# Reading a minibinder's interface with a DUF1353 protein

Our target was a DUF1353 domain-containing protein: MNVRIVFVDTPLLVAMPFSGKYALSRDLELKYAMGDYTETVIIPTGFLTDGASIPKIAWSLIGTPFEPRFITAAIVHDYMCDNNWDVDVMSDIFKLLLQLSNVPSDVADLMYRAVYLYKSIV

We started from this minibinder: SERIRKILRQYAAFADGMARLARKSGDPEVIRQVAEIRAELDALAELIRRGEATQAQKQRWFDGVMRIYDIAVAPALN

Computed backbone of the complex, before any changes:
Amino acid sequence: MNVRIVFVDTPLLVAMPFSGKYALSRDLELKYAMGDYTETVIIPTGFLTDGASIPKIAWSLIGTPFEPRFITAAIVHDYMCDNNWDVDVMSDIFKLLLQLSNVPSDVADLMYRAVYLYKSIV
Amino acid sequence: SERIRKILRQYAAFADGMARLARKSGDPEVIRQVAEIRAELDALAELIRRGEATQAQKQRWFDGVMRIYDIAVAPALN
């Protein structure tokens, strides 16, 4: 089943100084399709994220989960991990959001495989 | 099992992609490091395939996947 991104908001974040995390300051909507099925995901205001669902070693490549090309994918991936989404679906969405944010397709593919492997093993 | 076979297919595609990026970099040290790490990861992947890997061996395998990724991909983004 091919996953496609229909719509995704630009994230708005506020720093949370004592937790080392960021919080959404506005709801983030993601709408995606699988065949004829469409799903809408609302990540609520106040959702805390530090990109912990993405392995820390991968951050040496991108510097921080808040690098503009990765921030939306990181937020959505953290939320989907916390809410026990299917690993195939969440990994596909991760790759697609990277591509929408101008990450080269070969890099996005490898990051997809890395998060898939991490979630599948650890 | 079918899940483990899918994981190992994803690993194989990942490792091949990393080797291609290492060669594209033209850096002999990157190519050498990726090959060395891959050899270790292939051995650990075989233990995983047979269902004989400990949790520590699975973690070491994943840590190695991330080390290859760091070595091969960073030059491609910079």
């Amino acid at each position: 089943m091919n996953v496609r991104i229909v719509f995704v908001d630009t994230p708005l974040l506020v720093a949370m100084p004592f937790s080392g995390k960021y919080a959404l300051s506005r709801d983030l909507e993601l709408k995606y399709a699988m065949g004829d099925y469409t799903e809408t995901v609302i990540i609520p205001t106040g959702f805390l994220t530090d990109g912990a669902s993405i392995p820390k070693i991968a951050w040496s490549l991108i510097g921080t989960p808040f690098e503009p090309r990765f921030i939306t994918a990181a937020i959505v991936h953290d939320y989907m991990c916390d809410n026990n989404w299917d690993v195939d679906v969440m990994s596909d969405i991760f790759k697609l959001l990277l591509q929408l944010s101008n990450v080269p397709s070969d890099v996005a593919d490898l990051m997809y495989r890395a998060v898939y492997l991490y979630k599948s093993i650890v | 099992s079918e899940r483990i076979r899918k994981i190992l297919r994803q690993y194989a595609a990942f490792a091949d992609g990393m080797a291609r990026l290492a060669r594209k970099s033209g850096d002999p040290e990157v190519i050498r490091q990726v090959a060395e790490i891959r050899a270790e990861l292939d051995a650990l992947a075989e233990l995983i395939r047979r269902g004989e890997a400990t949790q520590a061996q699975k973690q070491r395998w994943f840590d190695g996947v991330m080390r290859i990724y760091d070595i091969a991909v960073a030059p491609a983004l910079n």

All structures and outcomes were computed rather than measured, with a model's score for the interface standing in for binding.

## Trial 1: Leu77→Trp

We began in the binder's terminal loop, where Leu77 rested against target Leu61 and Val107. Tryptophan was equivalent by the score, so the parent sequence, our best design so far, stayed unchanged. Trp77 held on to target Leu61 and hydrogen-bonded to the backbone of Ser60 but gave up Val107, apparently an even trade.

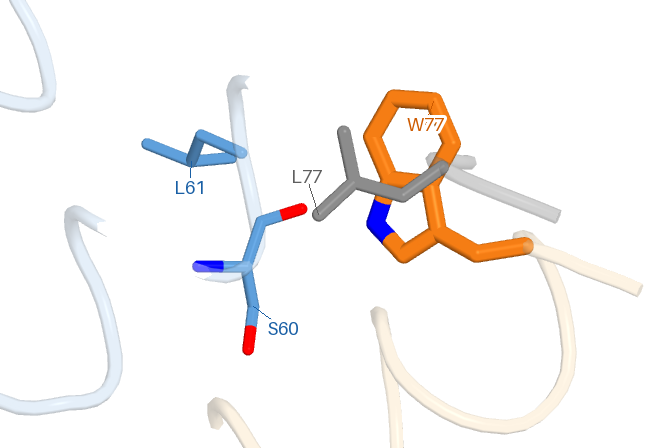
Leu77→Trp near target Ser60 and Leu61, with the old binder overlaid on the new pose; the old side chain is gray, the new one orange and target residues blue. Each close-up shows one of several predicted models, with close polar atoms joined by dashes; a bond that most other predictions lack is treated as absent in the text.

## Trial 2: Asp70→Glu

Asp70, on the binder's third helix, only grazed target Ile57, Ser60 and Leu61. The score hardly moved with glutamate, and the replacement was dropped. The longer side chain did settle against target Ile57, but that seemed to count for little.

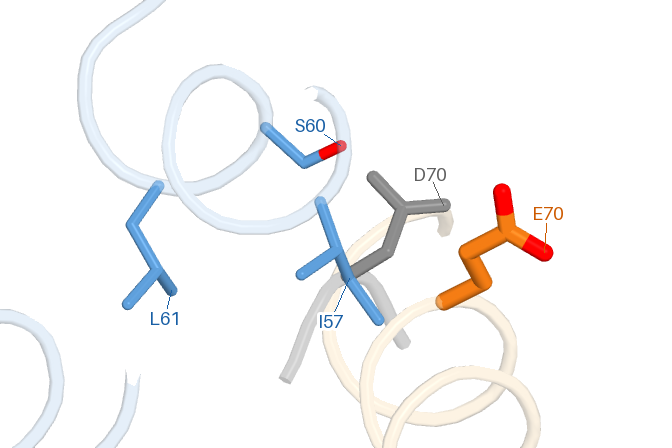
Asp70→Glu beside target Ile57, Ser60 and Leu61.

## Trial 3: Phe14→Glu

On the binder's first helix, Phe14 lay against target Arg113. What did an acid do there? It tied by the score and was not kept. Glu14 formed a salt bridge with that arginine, but the pose shifted and binder Lys6 lost its own bridge to target Asp88. The gain and the loss may have cancelled.

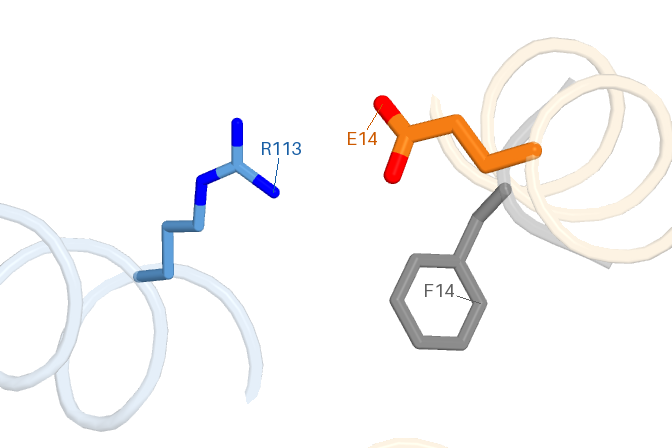
Phe14→Glu at target Arg113, with the old binder overlaid on the new pose.

## Trial 4: Met18→Gly

One turn along, binder Met18 leaned on target Leu110. Removing its side chain gave a design far superior by the score, which became the parent sequence.

Gly18 scarcely reached that leucine, but contacts appeared elsewhere: binder Tyr11 met target Leu117, binder Lys24 formed a salt bridge with target Asp106, and binder Gln55 hydrogen-bonded to the backbone of target Ile121. Glycine usually destabilizes a helix, so the likely benefit here was room for the binder to seat differently.

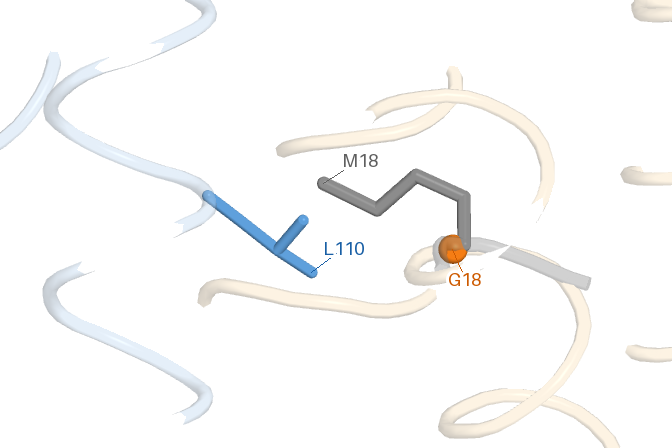
Met18→Gly opposite target Leu110.

## Trial 5: Ile7→Arg

Ile7, early in the binder's first helix, touched target Ser120. Arginine proved inferior by the score, so isoleucine stayed. Arg7 kept the contact and even added a hydrogen bond to that serine's backbone, which left the decline unexplained by the contacts.

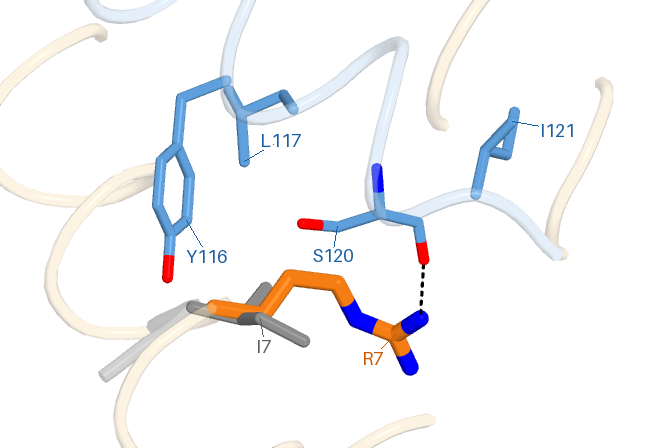
Ile7→Arg among target Tyr116, Leu117, Ser120 and Ile121.

## Trial 6: Gln55→Met/Val65→Ala

Two replacements came together on the binder's third helix, where Gln55 hydrogen-bonded to the backbone of target Ile121 and Val65 sat against target Leu117. By the score the pair was far inferior, and it was discarded. The model could no longer place the binder reliably. Methionine lacks glutamine's amide and alanine offers less nonpolar surface than valine, but this trial alone could not say which mattered.

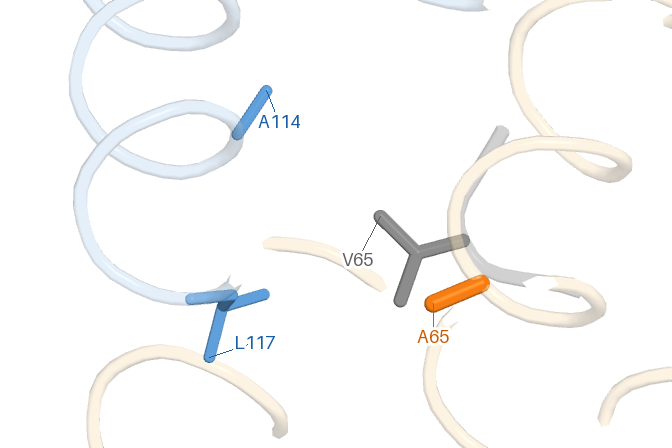
Val65→Ala near target Ala114 and Leu117.

## Trial 7: Gln10→Trp

Back on the first helix, binder Gln10 hydrogen-bonded to target Tyr112 and Arg113 while lying against Tyr116. Tryptophan was far inferior by the score and was rejected. With no trustworthy pose to inspect, we could only infer that a bulky double ring suited this site less well than a slim amide able to donate and accept hydrogen bonds.

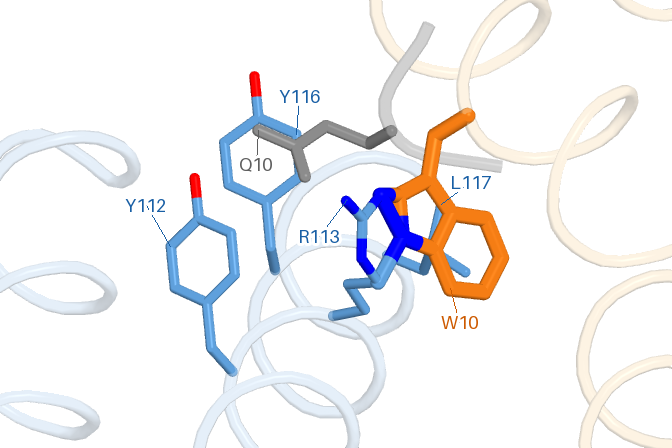
Gln10→Trp with target Tyr112, Arg113, Tyr116 and Leu117.

## Trial 8: Gln10→Tyr

Tyrosine offered a single ring and a hydroxyl where binder Gln10 met target Tyr112, Arg113 and Tyr116. This design was also far inferior by the score, and glutamine remained. The binder's placement was again uncertain. Presumably a hydroxyl at the end of a long, rigid side chain could not reproduce the amide's geometry.

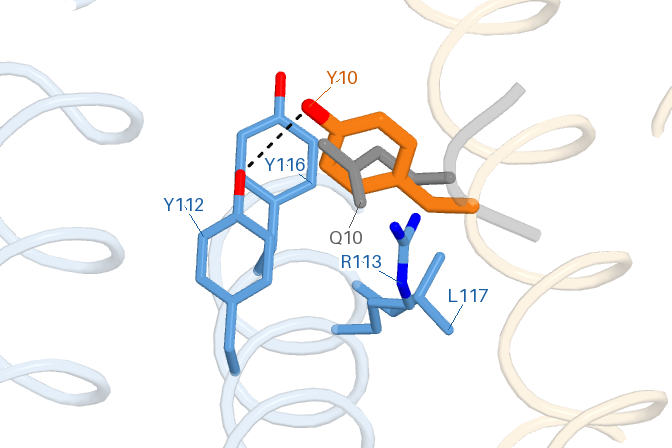
Gln10→Tyr with target Tyr112, Arg113, Tyr116 and Leu117.

## Trial 9: Val65→Ala

Here binder Val65, which touched target Leu117, was shortened on its own. The result was far inferior by the score, lacked a dependable pose and was set aside. Alanine alone was thus enough for a decline like that of trial 6, although the effect of Met55 remained unknown. Valine's two methyl groups probably supplied important packing against the target helix.

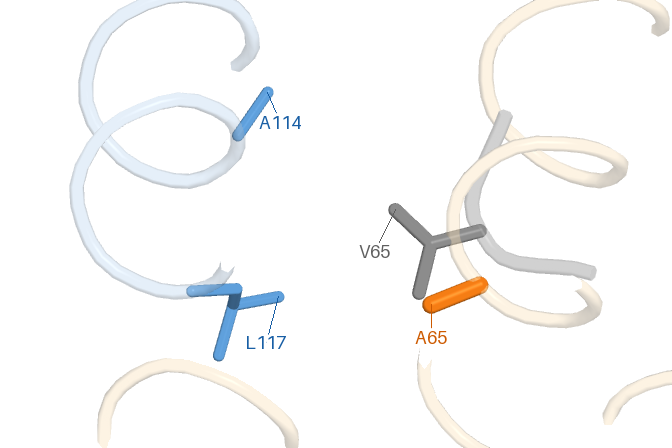
Val65→Ala facing target Ala114 and Leu117.

## Trial 10: Tyr69→Lys

One turn further, binder Tyr69 contacted target Leu61 and Met111 and hydrogen-bonded to the backbone of that leucine. Lysine came out superior by the score and joined Gly18 in the parent sequence.

Lys69 lay against target Ile57 and Leu110 without forming a salt bridge. Meanwhile binder Arg3 gained a hydrogen bond to the backbone of target Ser120, and binder Phe14 reached target Leu117. Lysine is largely a flexible hydrocarbon chain, which may have fitted this nonpolar patch more easily than a ring.

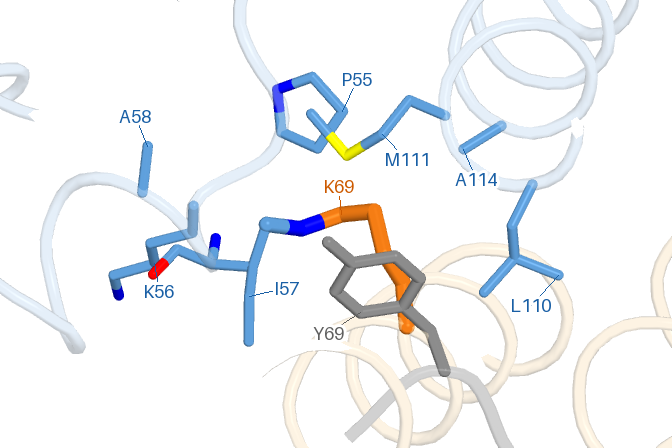
Tyr69→Lys amid target Ile57, Ala58, Leu110, Met111 and their neighbors.

## Trial 11: Lys69→Tyr/Asp70→Ile

Binder Lys69 now touched target Ile57 and Leu110, while binder Asp70 just brushed target Ser60. Replacing both was far inferior by the score, and the parent sequence stood. Tyr69 met target Ala58, Met111 and Ala114, and Ile70 met target Ile57 and Leu61, but the binder's first helix lost polar links to target Asp88 and Tyr112. Bulk on one helix may have unseated the other, though Ile70's share was not isolated.

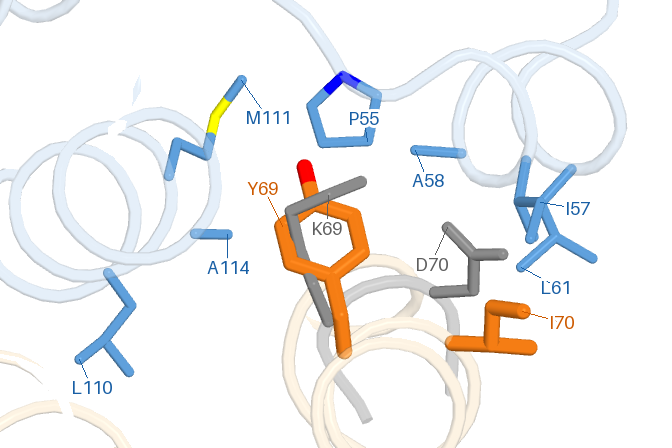
Lys69→Tyr/Asp70→Ile with target residues including Ile57, Ala58, Leu61, Met111 and Ala114.

## Trial 12: Lys69→Trp

Next, tryptophan took the place of binder Lys69 beside target Ile57 and Leu110. The score rated it far inferior, so lysine was retained. Trp69 kept both contacts and added target Met111, yet binder Arg3, Phe14 and Leu21 each lost an interaction. As with tyrosine, a ring here seemed to pack locally at the expense of the first helix.

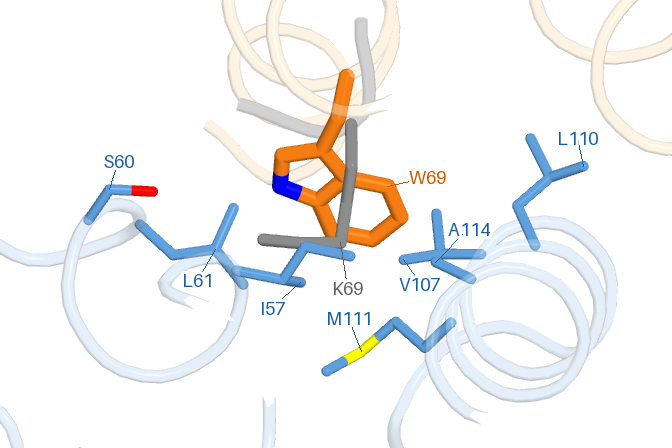
Lys69→Trp near target Ile57, Leu110, Met111 and surrounding residues.

## Trial 13: Gln10→His/Ala13→Pro

Binder Gln10 engaged target Tyr112, Arg113 and Tyr116, and binder Ala13 rested on the same arginine. The double replacement was level with the parent sequence by the score and was not adopted. His10 kept the hydrogen bond to target Arg113 and touched Tyr112, Tyr116 and Leu117. Pro13 still met the arginine, despite proline's tendency to disrupt helices. Histidine was perhaps small and polar enough to fit where the larger rings had not.

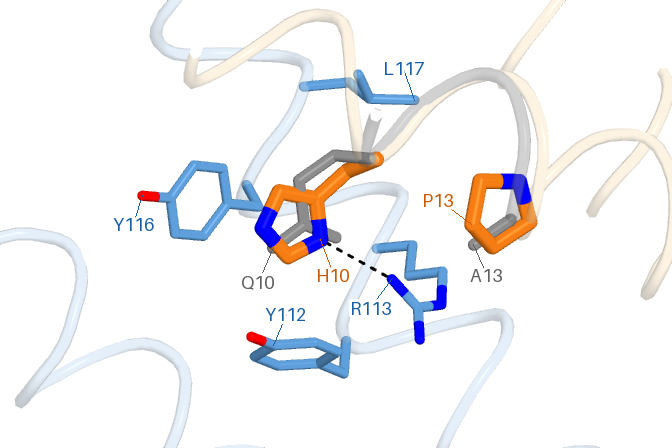
Gln10→His/Ala13→Pro beside target Tyr112, Arg113, Tyr116 and Leu117.

## Trial 14: Phe62→Trp

Phe62, on the binder's third helix, nestled against target Leu117, Tyr118 and Ile121. Tryptophan was neither superior nor inferior by the score, leaving the parent sequence as it was. The larger ring kept those partners and added target Ile57 and Ala114, suggesting that the site had room for bulk but little need of it.

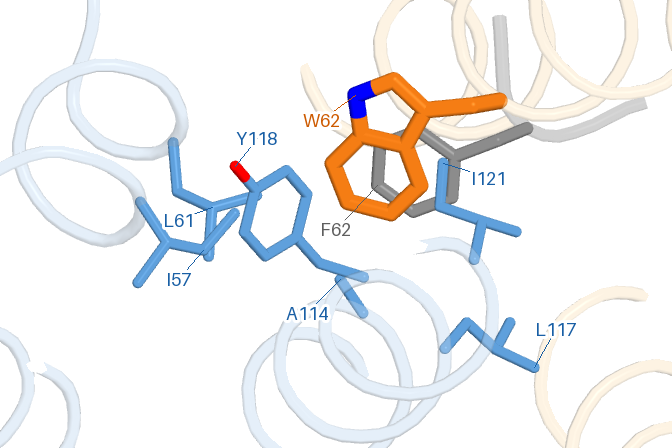
Phe62→Trp among target Ile57, Leu61, Ala114, Leu117, Tyr118 and Ile121.

## Trial 15: Gln10→Glu/Met66→Tyr

Binder Gln10 hydrogen-bonded to target Tyr112 and Arg113, whereas Met66, on the binder's third helix, only skimmed target Lys56. Together the replacements were inferior by the score, and neither was kept. Glu10 made a salt bridge with target Arg113 but lost Tyr112, and Tyr66 pressed against target Ala114 and Tyr118. The missing hydrogen bond, the added bulk or both could have been responsible.

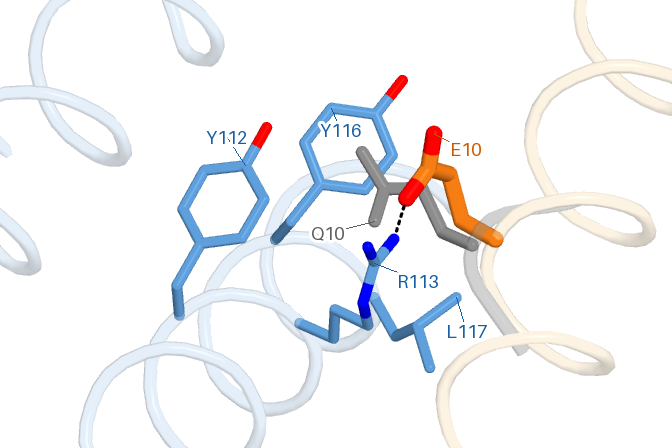
Gln10→Glu with target Tyr112, Arg113, Tyr116 and Leu117.

## Trial 16: Phe62→Tyr

What about adding a hydroxyl to binder Phe62, next to target Leu117, Tyr118 and Ile121? By the score it made no real difference, and the replacement was passed over. Tyr62 preserved the packing and hydrogen-bonded to the backbone of target Ala114, a bond that may only have repaid the cost of taking the hydroxyl out of water.

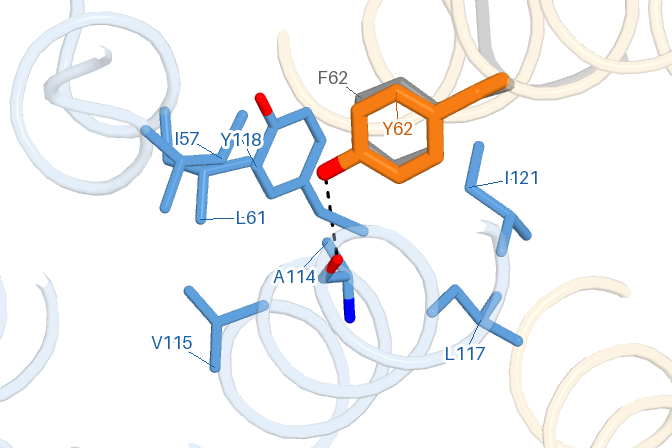
Phe62→Tyr with target residues including Ala114, Leu117, Tyr118 and Ile121.

## Trial 17: Lys6→Val/Val65→Leu

Binder Lys6 formed a salt bridge with target Asp88 and touched Tyr116, while binder Val65 contacted target Ala114 and Leu117. This pair was comparable by the score, and the parent sequence held. Val6 retained target Tyr116, and Leu65 retained target Leu117. Unless the replacements offset each other, the salt bridge was dispensable, and position 65 tolerated a larger aliphatic side chain better than a smaller one.

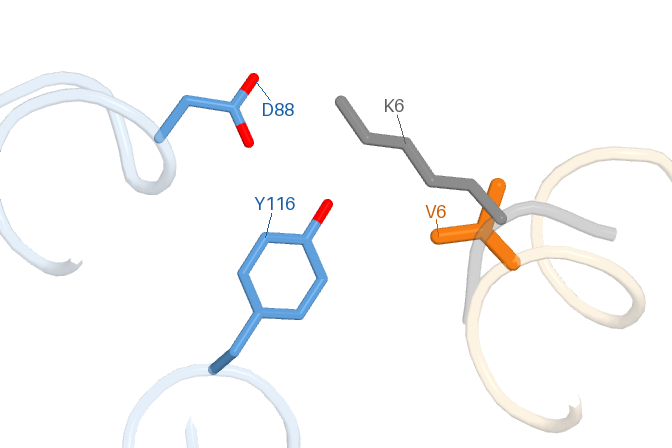
Lys6→Val near target Asp88 and Tyr116.

## Trial 18: Phe62→Ala/Ala76→Gln

Binder Phe62 covered target Leu117, Tyr118 and Ile121, and Ala76, at the end of the same binder helix, lay at the fringe of target Pro104 and Val107. The combination was superior by the score and became the parent sequence.

Ala62 kept only target Tyr118, and Gln76 settled onto target Val107. Elsewhere, binder Gln10, Phe14 and Ile48 reached target Leu117, Ala114 and Ile121, respectively. Removing the ring may have let the helices sit closer, but neither replacement was tested alone.

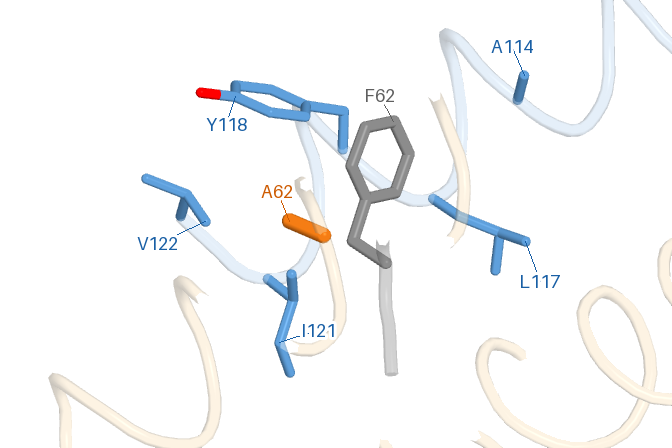
Phe62→Ala opposite target Ala114, Leu117, Tyr118, Ile121 and Val122.

## Trial 19: Gln76→Met

Binder Gln76, resting on target Val107, was exchanged for methionine. The two designs were on a par by the score, so glutamine stayed. Met76 touched the same valine, suggesting that this contact did not need an amide.

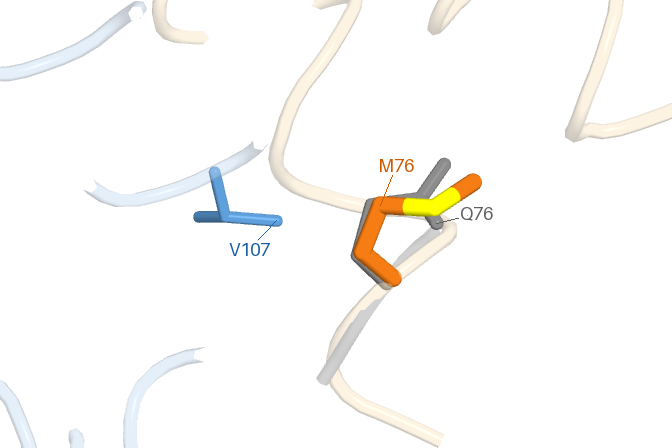
Gln76→Met beside target Val107.

## What the predictions favored

The best design carried Met18→Gly/Phe62→Ala/Tyr69→Lys/Ala76→Gln, had a confidently predicted interface and was far superior to the start by the score.

Its sequence was: SERIRKILRQYAAFADGGARLARKSGDPEVIRQVAEIRAELDALAELIRRGEATQAQKQRWADGVMRIKDIAVAPQLN

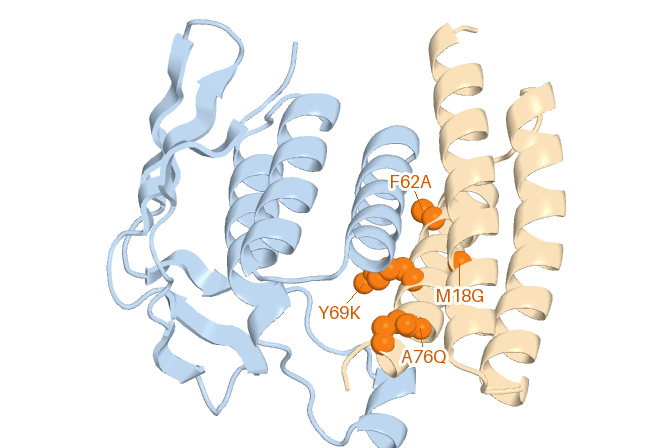
The whole final complex, with the target pale blue, the binder pale orange and side chains that differ from the start as orange spheres.

So what did this target want? The predictions favored two binder helices lying along the target helix from Asp106 to Ile121. Binder position 10 called for a modestly sized polar side chain, glutamine or perhaps histidine, hydrogen-bonded to target Arg113. Position 65 called for an aliphatic one, valine or perhaps leucine, against target Leu117. Around them, binder Phe14, Leu21, Trp61, Met66 and Val73 supplied nonpolar packing, while Lys6 and Lys24 paired with target Asp88 and Asp106, although Phe14 and Lys6 appeared replaceable.

Elsewhere the predictions favored less bulk: glycine at binder position 18, flexible lysine at 69, and alanine at 62 when paired with glutamine at 76. They disfavored tyrosine or tryptophan at 10 and 69, alanine at 65 and arginine at 7. An extra local contact often did nothing for predicted binding, whereas every gain came with a large side chain trimmed or slimmed and new contacts elsewhere along the interface.